# Side-chain swaps in an antibody Fv against an iron-sulfur cluster assembly protein

The starting design was a 238-residue antibody Fv with no dependable predicted position on its target, an iron-sulfur cluster assembly protein from Bacteroidota. All structures and binding effects here were computed, not measured.

Target: MIQPVELTPKALEEVRHIMAHKNIPEGYGLRIGVKGGGCGGVSYMLGFDKPKEGDLQYQLEGVPVLVEKRHTMYLLGLQVDFHESADARGFMFVNPAAAAEKAGE

Starting Fv: VH: QVQLVQSGAEVKKPGASVKVSCKASGYNVTDHFMSWVRQAPGQGIEWMGWIFSKKGAENYAQKVQGRVTMTTDRSTSTAYMDLRSLRSDDTAVYYCARIMSVDKKSEKKFPGMSVWGQGTTVTVSS VL: DVVMTQSPLSLPVTLGQPASISCRSSQSLLDLLTENNLNWFQQRPGQSPRRLIYKISNRASGVPDRFSGSGSGTDFTLKISRVEAEDVGFYYCMQYVGFLFTFGGGTKVEIK

HC and LC mark the binder's heavy and light chains, and residues without either prefix belong to the target. Numbering runs sequentially along each chain rather than following an antibody scheme. Each round was built on, and compared with, the best design so far, called the incumbent.

## Round 1: HC S53L/HC V102Y

It would seem that HC S53L/HC V102Y left predicted affinity for the target lower. Both swaps added bulk, replacing a small polar serine in CDR-H2 and a compact valine in CDR-H3. Neither design could be placed reliably, so contacts could not explain the drop.

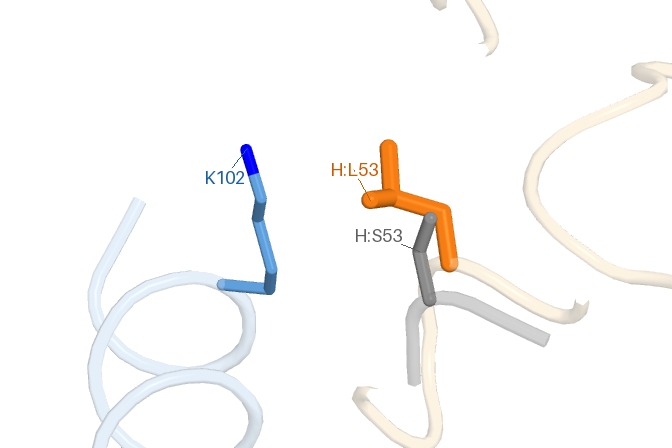
HC S53L near target K102, with the old side chain gray, the new one orange and the target in blue. Throughout, dashed lines are the polar contacts of just the one model drawn; the text goes by what most predictions agree on, which may be fewer bonds.

## Round 2: HC H32Q/LC F99Y

A quick pass on HC H32Q/LC F99Y: it seemed to hurt modelled binding. CDR-H1 traded an imidazole for an amide, and the ring in CDR-L3 gained a hydroxyl. There was no trustworthy interface on which to judge either change, and the start remained the incumbent.

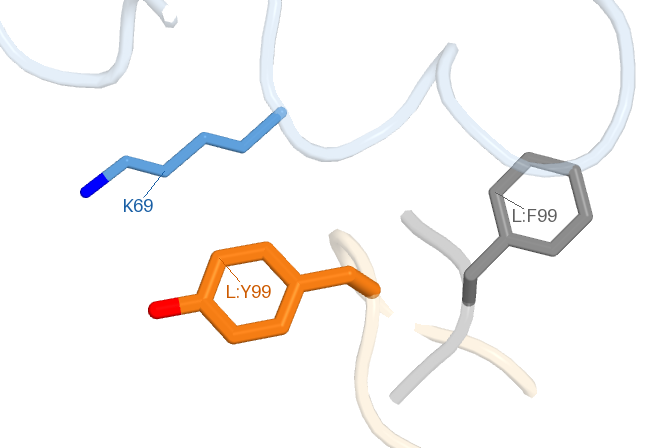
LC F99Y near target K69, with the old binder laid onto the new pose.

## Round 3: LC F99A

Going by the prediction, LC F99A probably left the Fv binding less tightly. This lone swap cut the CDR-L3 side chain back to a methyl group. The docking stayed uncertain, so simply removing the ring was no remedy.

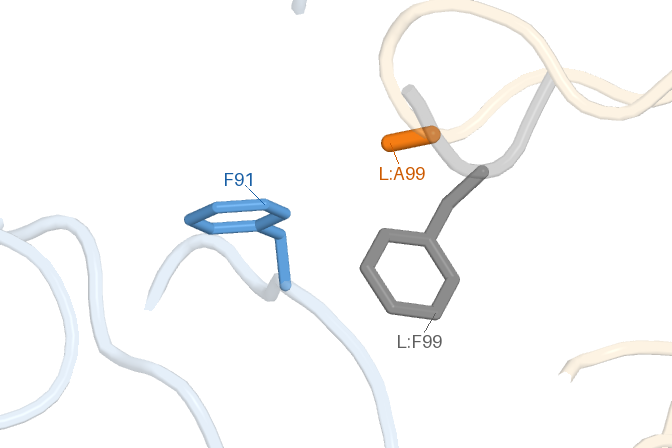
LC F99A near target F91, with the old binder superposed on the new pose.

## Round 4: HC S53F/HC R98K

Here HC S53F/HC R98K was examined, and computed binding was diminished. It put an aromatic ring in CDR-H2 and changed the shape of a positive side chain at the base of CDR-H3. With no settled pose before or after, the cause stayed unclear.

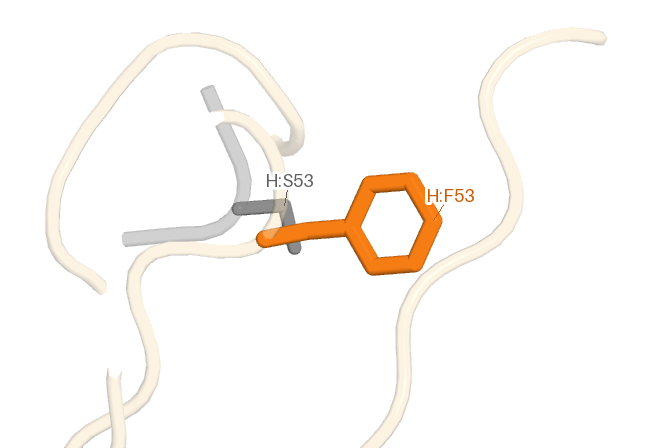
HC S53F, with the old binder laid onto the new pose and no target residue near enough to draw.

## Round 5: HC K105N/LC F99M

It would seem that HC K105N/LC F99M left predicted affinity far higher. The Fv now took up a credible pose, with LC M99 resting against target strand residues H83 and G90. HC N105, in CDR-H3, made no lasting contact.

A flexible, nonpolar methionine may have fitted that surface better than a rigid ring. However, removing the lysine's charge could have helped indirectly, so neither swap could claim the gain alone. Both were carried forward in the new incumbent.

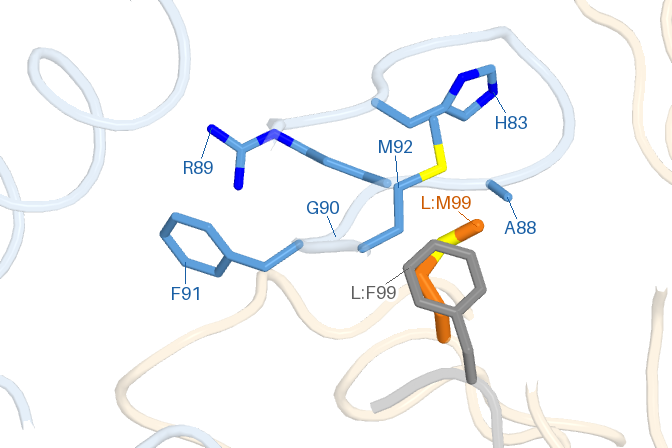
LC F99M with target H83, A88, R89, G90, F91 and M92.

## Round 6: HC K55Y/LC K55N

A quick pass on HC K55Y/LC K55N: it seemed to hurt predicted binding badly. In CDR-H2, HC K55 had formed a salt bridge with D81, lain against M92 and V94, and shared a backbone hydrogen bond with N95. LC K55, in CDR-L2, had only grazed A86.

The variant had no reliable pose. Tyrosine cannot supply a positive charge to D81, which made the HC swap the likelier culprit, though it was not tested alone.

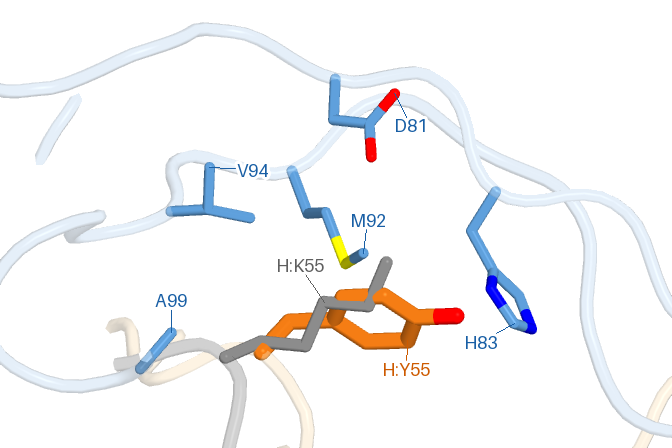
HC K55Y with target D81, H83, M92, V94 and A99.

## Round 7: HC V102F/LC M99G

In the model, HC V102F/LC M99G probably left the Fv binding much less tightly. HC V102 had brushed H83, while LC M99 had covered H83 and G90, and afterwards the docking became uncertain. Glycine removed the methionine's packing surface and may have loosened CDR-L3, while phenylalanine may have crowded the same histidine from CDR-H3.

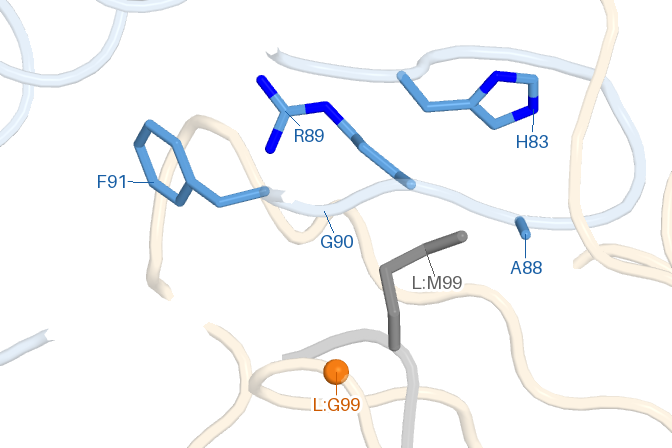
LC M99G laid onto the earlier pose, with target H83, A88, R89, G90 and F91.

## Round 8: HC G56R/LC K55G

Here HC G56R/LC K55G was examined, and predicted binding was sharply diminished. HC G56 had made a main-chain hydrogen bond with N95, and LC K55 had lightly touched A86. No dependable pose remained. Glycine allows backbone angles that other residues resist, so arginine may have distorted CDR-H2, although the new glycine in CDR-L2 could also have contributed.

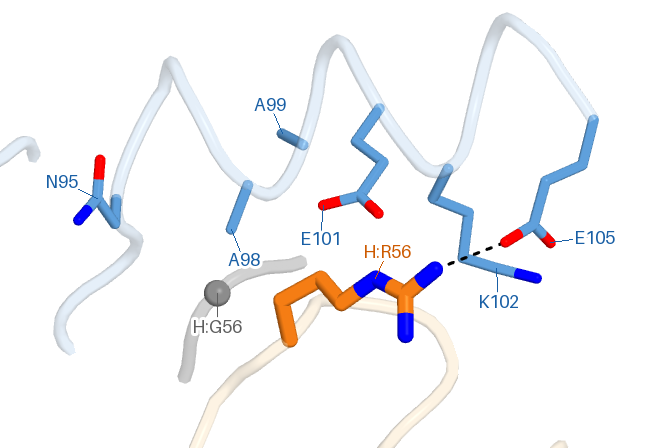
HC G56R with target N95, A98, A99, E101, K102 and E105.

## Round 9: HC A57F/LC K55I

It would seem that HC A57F/LC K55I left computed affinity far lower. The methyl of HC A57 had nestled against V94, where a phenyl ring may not have had room. The LC swap put a branched, uncharged side chain at the position that had skimmed A86. The variant could not be placed with confidence, so crowding remained a guess.

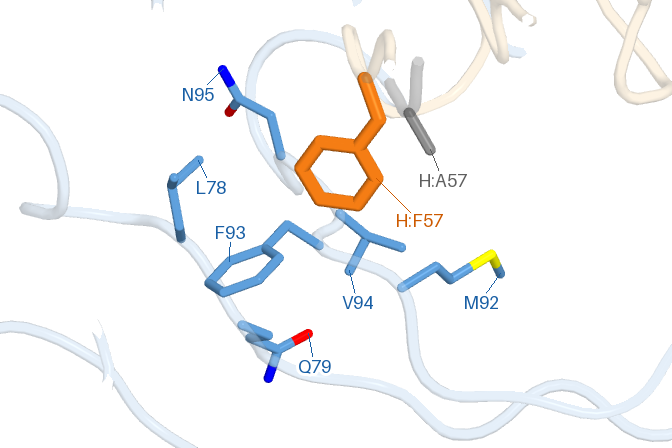
HC A57F laid onto the earlier pose, with target L78, Q79, M92, F93, V94 and N95.

## Round 10: HC F33V/HC K55L

A quick pass on HC F33V/HC K55L: it seemed to hurt modelled binding severely. HC F33, in CDR-H1, had spanned H83 and M92, a reach that valine probably lacked. Leucine kept some of the hydrocarbon character of HC K55 but no charge for D81.

The pose dissolved, as in round 6. Both results were consistent with a useful salt bridge, but each involved a second swap.

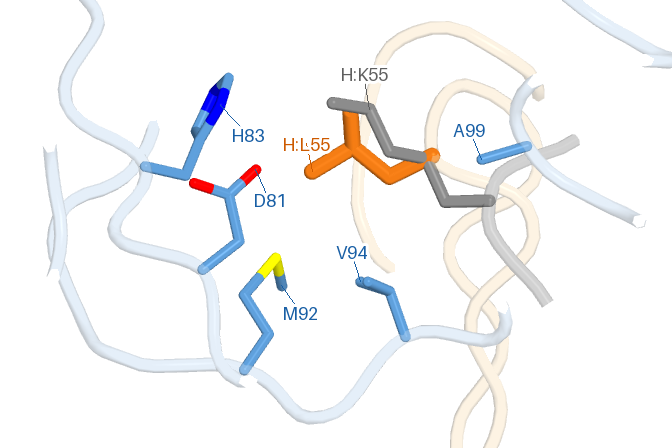
HC K55L with target D81, H83, M92, V94 and A99.

## Round 11: LC K55Y/LC M99W

By prediction, LC K55Y/LC M99W probably left the Fv holding the target far less tightly. Large aromatics replaced the lysine near A86 and the methionine on H83 and G90, and no clear docking survived. Tryptophan may have been too bulky and rigid for the spot methionine had filled, though the tyrosine's share was unknown.

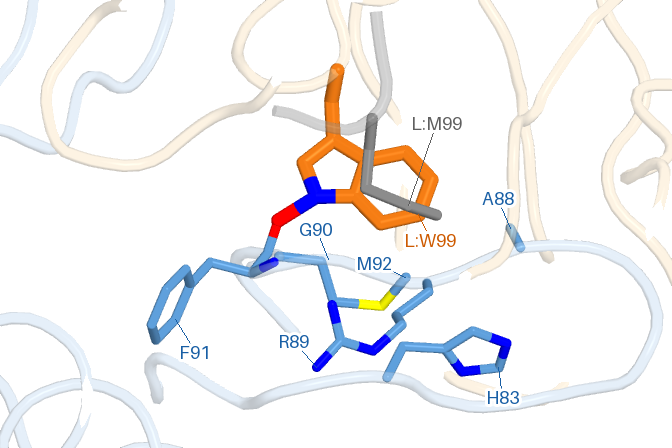
LC M99W with target H83, A88, R89, G90, F91 and M92.

## Round 12: HC G56L/LC G98T

Here HC G56L/LC G98T was examined, and expected binding was greatly diminished. Two loop glycines gained side chains: HC G56, the backbone partner of N95, and LC G98, which had just reached F91. The placement became unreliable. With leucine faring as poorly as arginine at HC 56, space or backbone geometry seemed a likelier issue than charge, although neither swap was isolated.

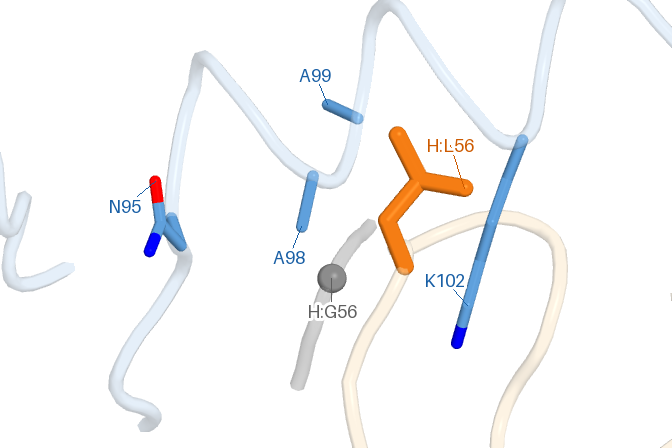
HC G56L with target N95, A98, A99 and K102.

## Round 13: LC K55P/LC Y96S

It would seem that LC K55P/LC Y96S left predicted affinity much lower. The ring of LC Y96, in CDR-L3, had leaned on D87 and A88, and serine offered little surface in its place. Proline may also have strained CDR-L2 beside A86. Both swaps thus affected the same stretch of target, and the Fv lost its defined position.

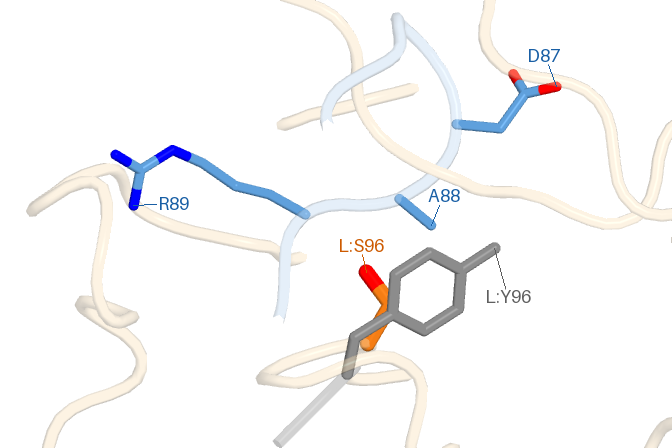
LC Y96S laid onto the earlier pose, with target D87, A88 and R89.

## Round 14: HC M34I/LC L32D

A quick pass on HC M34I/LC L32D: it seemed to hurt computed binding heavily. LC L32, in CDR-L1, had sat against I24, a hydrophobic partner poorly suited to aspartate. HC M34 had no regular target contact, but a branched replacement could have altered the support under CDR-H1. No convincing pose emerged, and the round 5 design remained the incumbent.

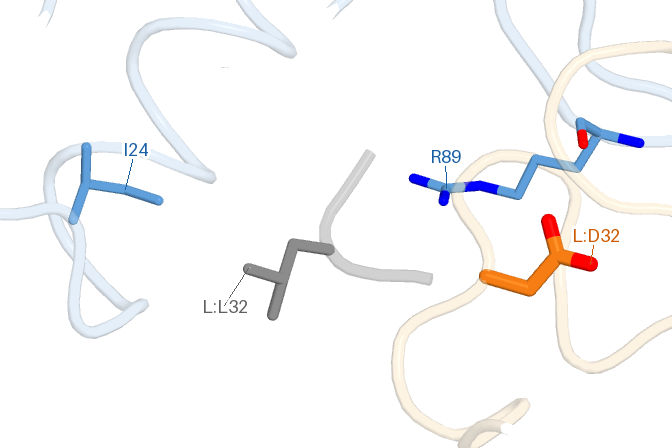
LC L32D laid onto the earlier pose, with target I24 and R89.

## Round 15: HC D103F

In the model, HC D103F probably left the Fv binding more tightly. The CDR-H3 aspartate had made no persistent contact, whereas HC F103 formed a backbone-to-backbone hydrogen bond with A86. LC K55 gained packing against D87, and LC M99 against M92. In exchange, HC S53 left K102, and HC K55 lost its M92 contact and its backbone bond to N95.

Since the new bond used the main chain, the benefit may have come from reshaping the loop or removing a negative charge near D87, rather than from the ring itself. This variant became the incumbent.

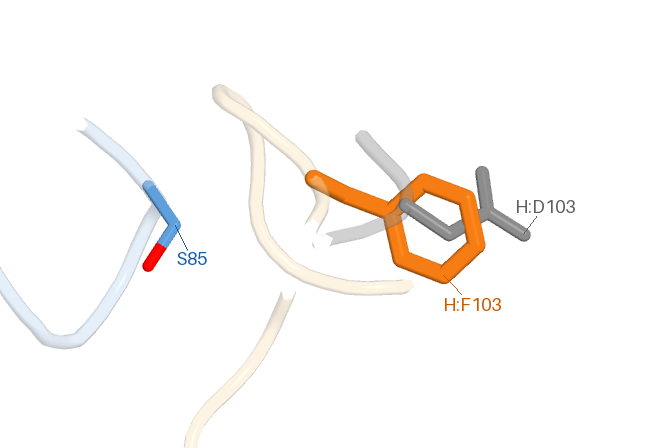
HC D103F near target S85, with the old binder laid onto the new pose.

## Round 16: HC K104R

Here HC K104R was examined, and predicted binding was strongly diminished. HC K104 had shared a backbone hydrogen bond with A86, but the arginine instead sat close to the like-charged R89. The pose shifted, and HC F103 also lost its bond to A86.

HC K55 regained M92, HC N59 hydrogen-bonded to the Y44 backbone, and the HC Y60 backbone bonded to S43, but these did not compensate. Repulsion and a weaker hold on A86 plausibly made this conservative-looking swap costly, and it was dropped.

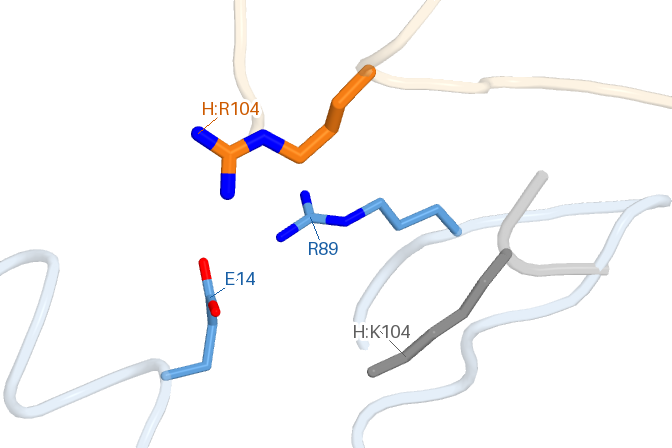
HC K104R with target E14 and R89, the old binder superposed on the new pose.

## Round 17: HC M113K/LC L33N

It would seem that HC M113K/LC L33N left predicted affinity higher. LC L33, in CDR-L1, had only skimmed I18, whereas LC N33 hydrogen-bonded through its backbone to R89. Framework residue LC R51 also gained packing against D87.

HC 113, in CDR-H3, had no stable target contact as either residue. The contacts suggested a better-seated CDR-L1, but an indirect effect of the lysine could not be excluded. Both swaps were kept.

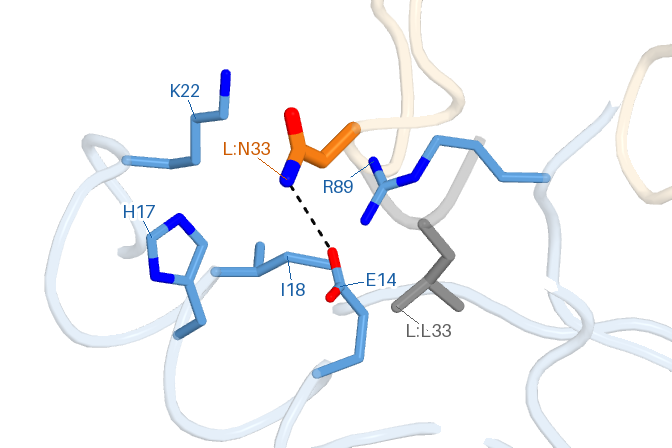
LC L33N with target E14, H17, I18, K22 and R89, the old binder laid onto the new pose.

## The best design and what the target wanted

The round 17 design was the best overall, carrying HC D103F/HC K105N/HC M113K/LC L33N/LC F99M. Its predicted binding was far better than the start's, though the modelled interface was only moderately certain.

Final Fv: VH: QVQLVQSGAEVKKPGASVKVSCKASGYNVTDHFMSWVRQAPGQGIEWMGWIFSKKGAENYAQKVQGRVTMTTDRSTSTAYMDLRSLRSDDTAVYYCARIMSVFKNSEKKFPGKSVWGQGTTVTVSS VL: DVVMTQSPLSLPVTLGQPASISCRSSQSLLDLNTENNLNWFQQRPGQSPRRLIYKISNRASGVPDRFSGSGSGTDFTLKISRVEAEDVGFYYCMQYVGMLFTFGGGTKVEIK

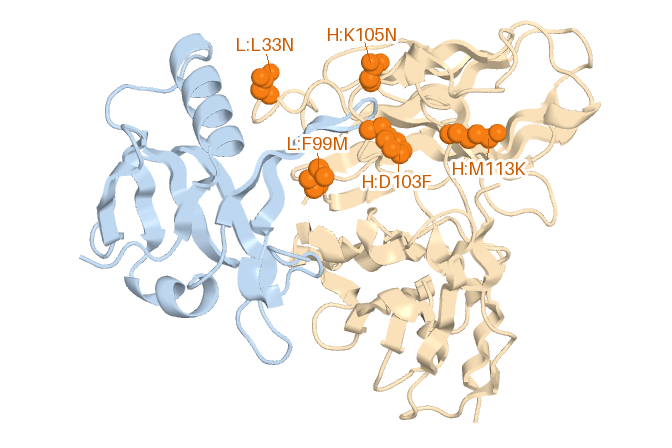
The final complex, with the target pale blue, the binder pale orange and side chains that differ from the start as orange spheres.

The predictions favored a binder that gripped the target from D81 to N95, across two strands and the A86–D87 loop between them. Nonpolar side chains covered the strands: HC F33 on H83 and M92, HC W50 and HC F52 on M92, and HC M100 and LC Y96 on A88. At LC 99, facing H83 and G90, only methionine accompanied a credible pose, though it arrived with a second swap. In CDR-H2, the favored arrangement was positive HC K55 opposite D81, with small HC G56 and HC A57 beside N95 and V94.

Around the loop, the predictions favored hydrogen bonds and complementary charges. The backbone of HC F103 bonded to A86, and that of HC S101 to H83, S85 and D87. LC R51 paired with D87, while R89 met acidic LC E35 and the backbone of LC N33.

The clearest thing to avoid was arginine at HC 104, near R89, and even the retained lysine ended up close to the like-charged K10. With less certainty, because the swaps came in pairs, the predictions also disfavored neutralizing HC K55, enlarging HC G56 or HC A57, shrinking HC F33 or LC Y96, and putting a charge at LC L32, whose partners were hydrophobic (I24 earlier, F48 in the final design).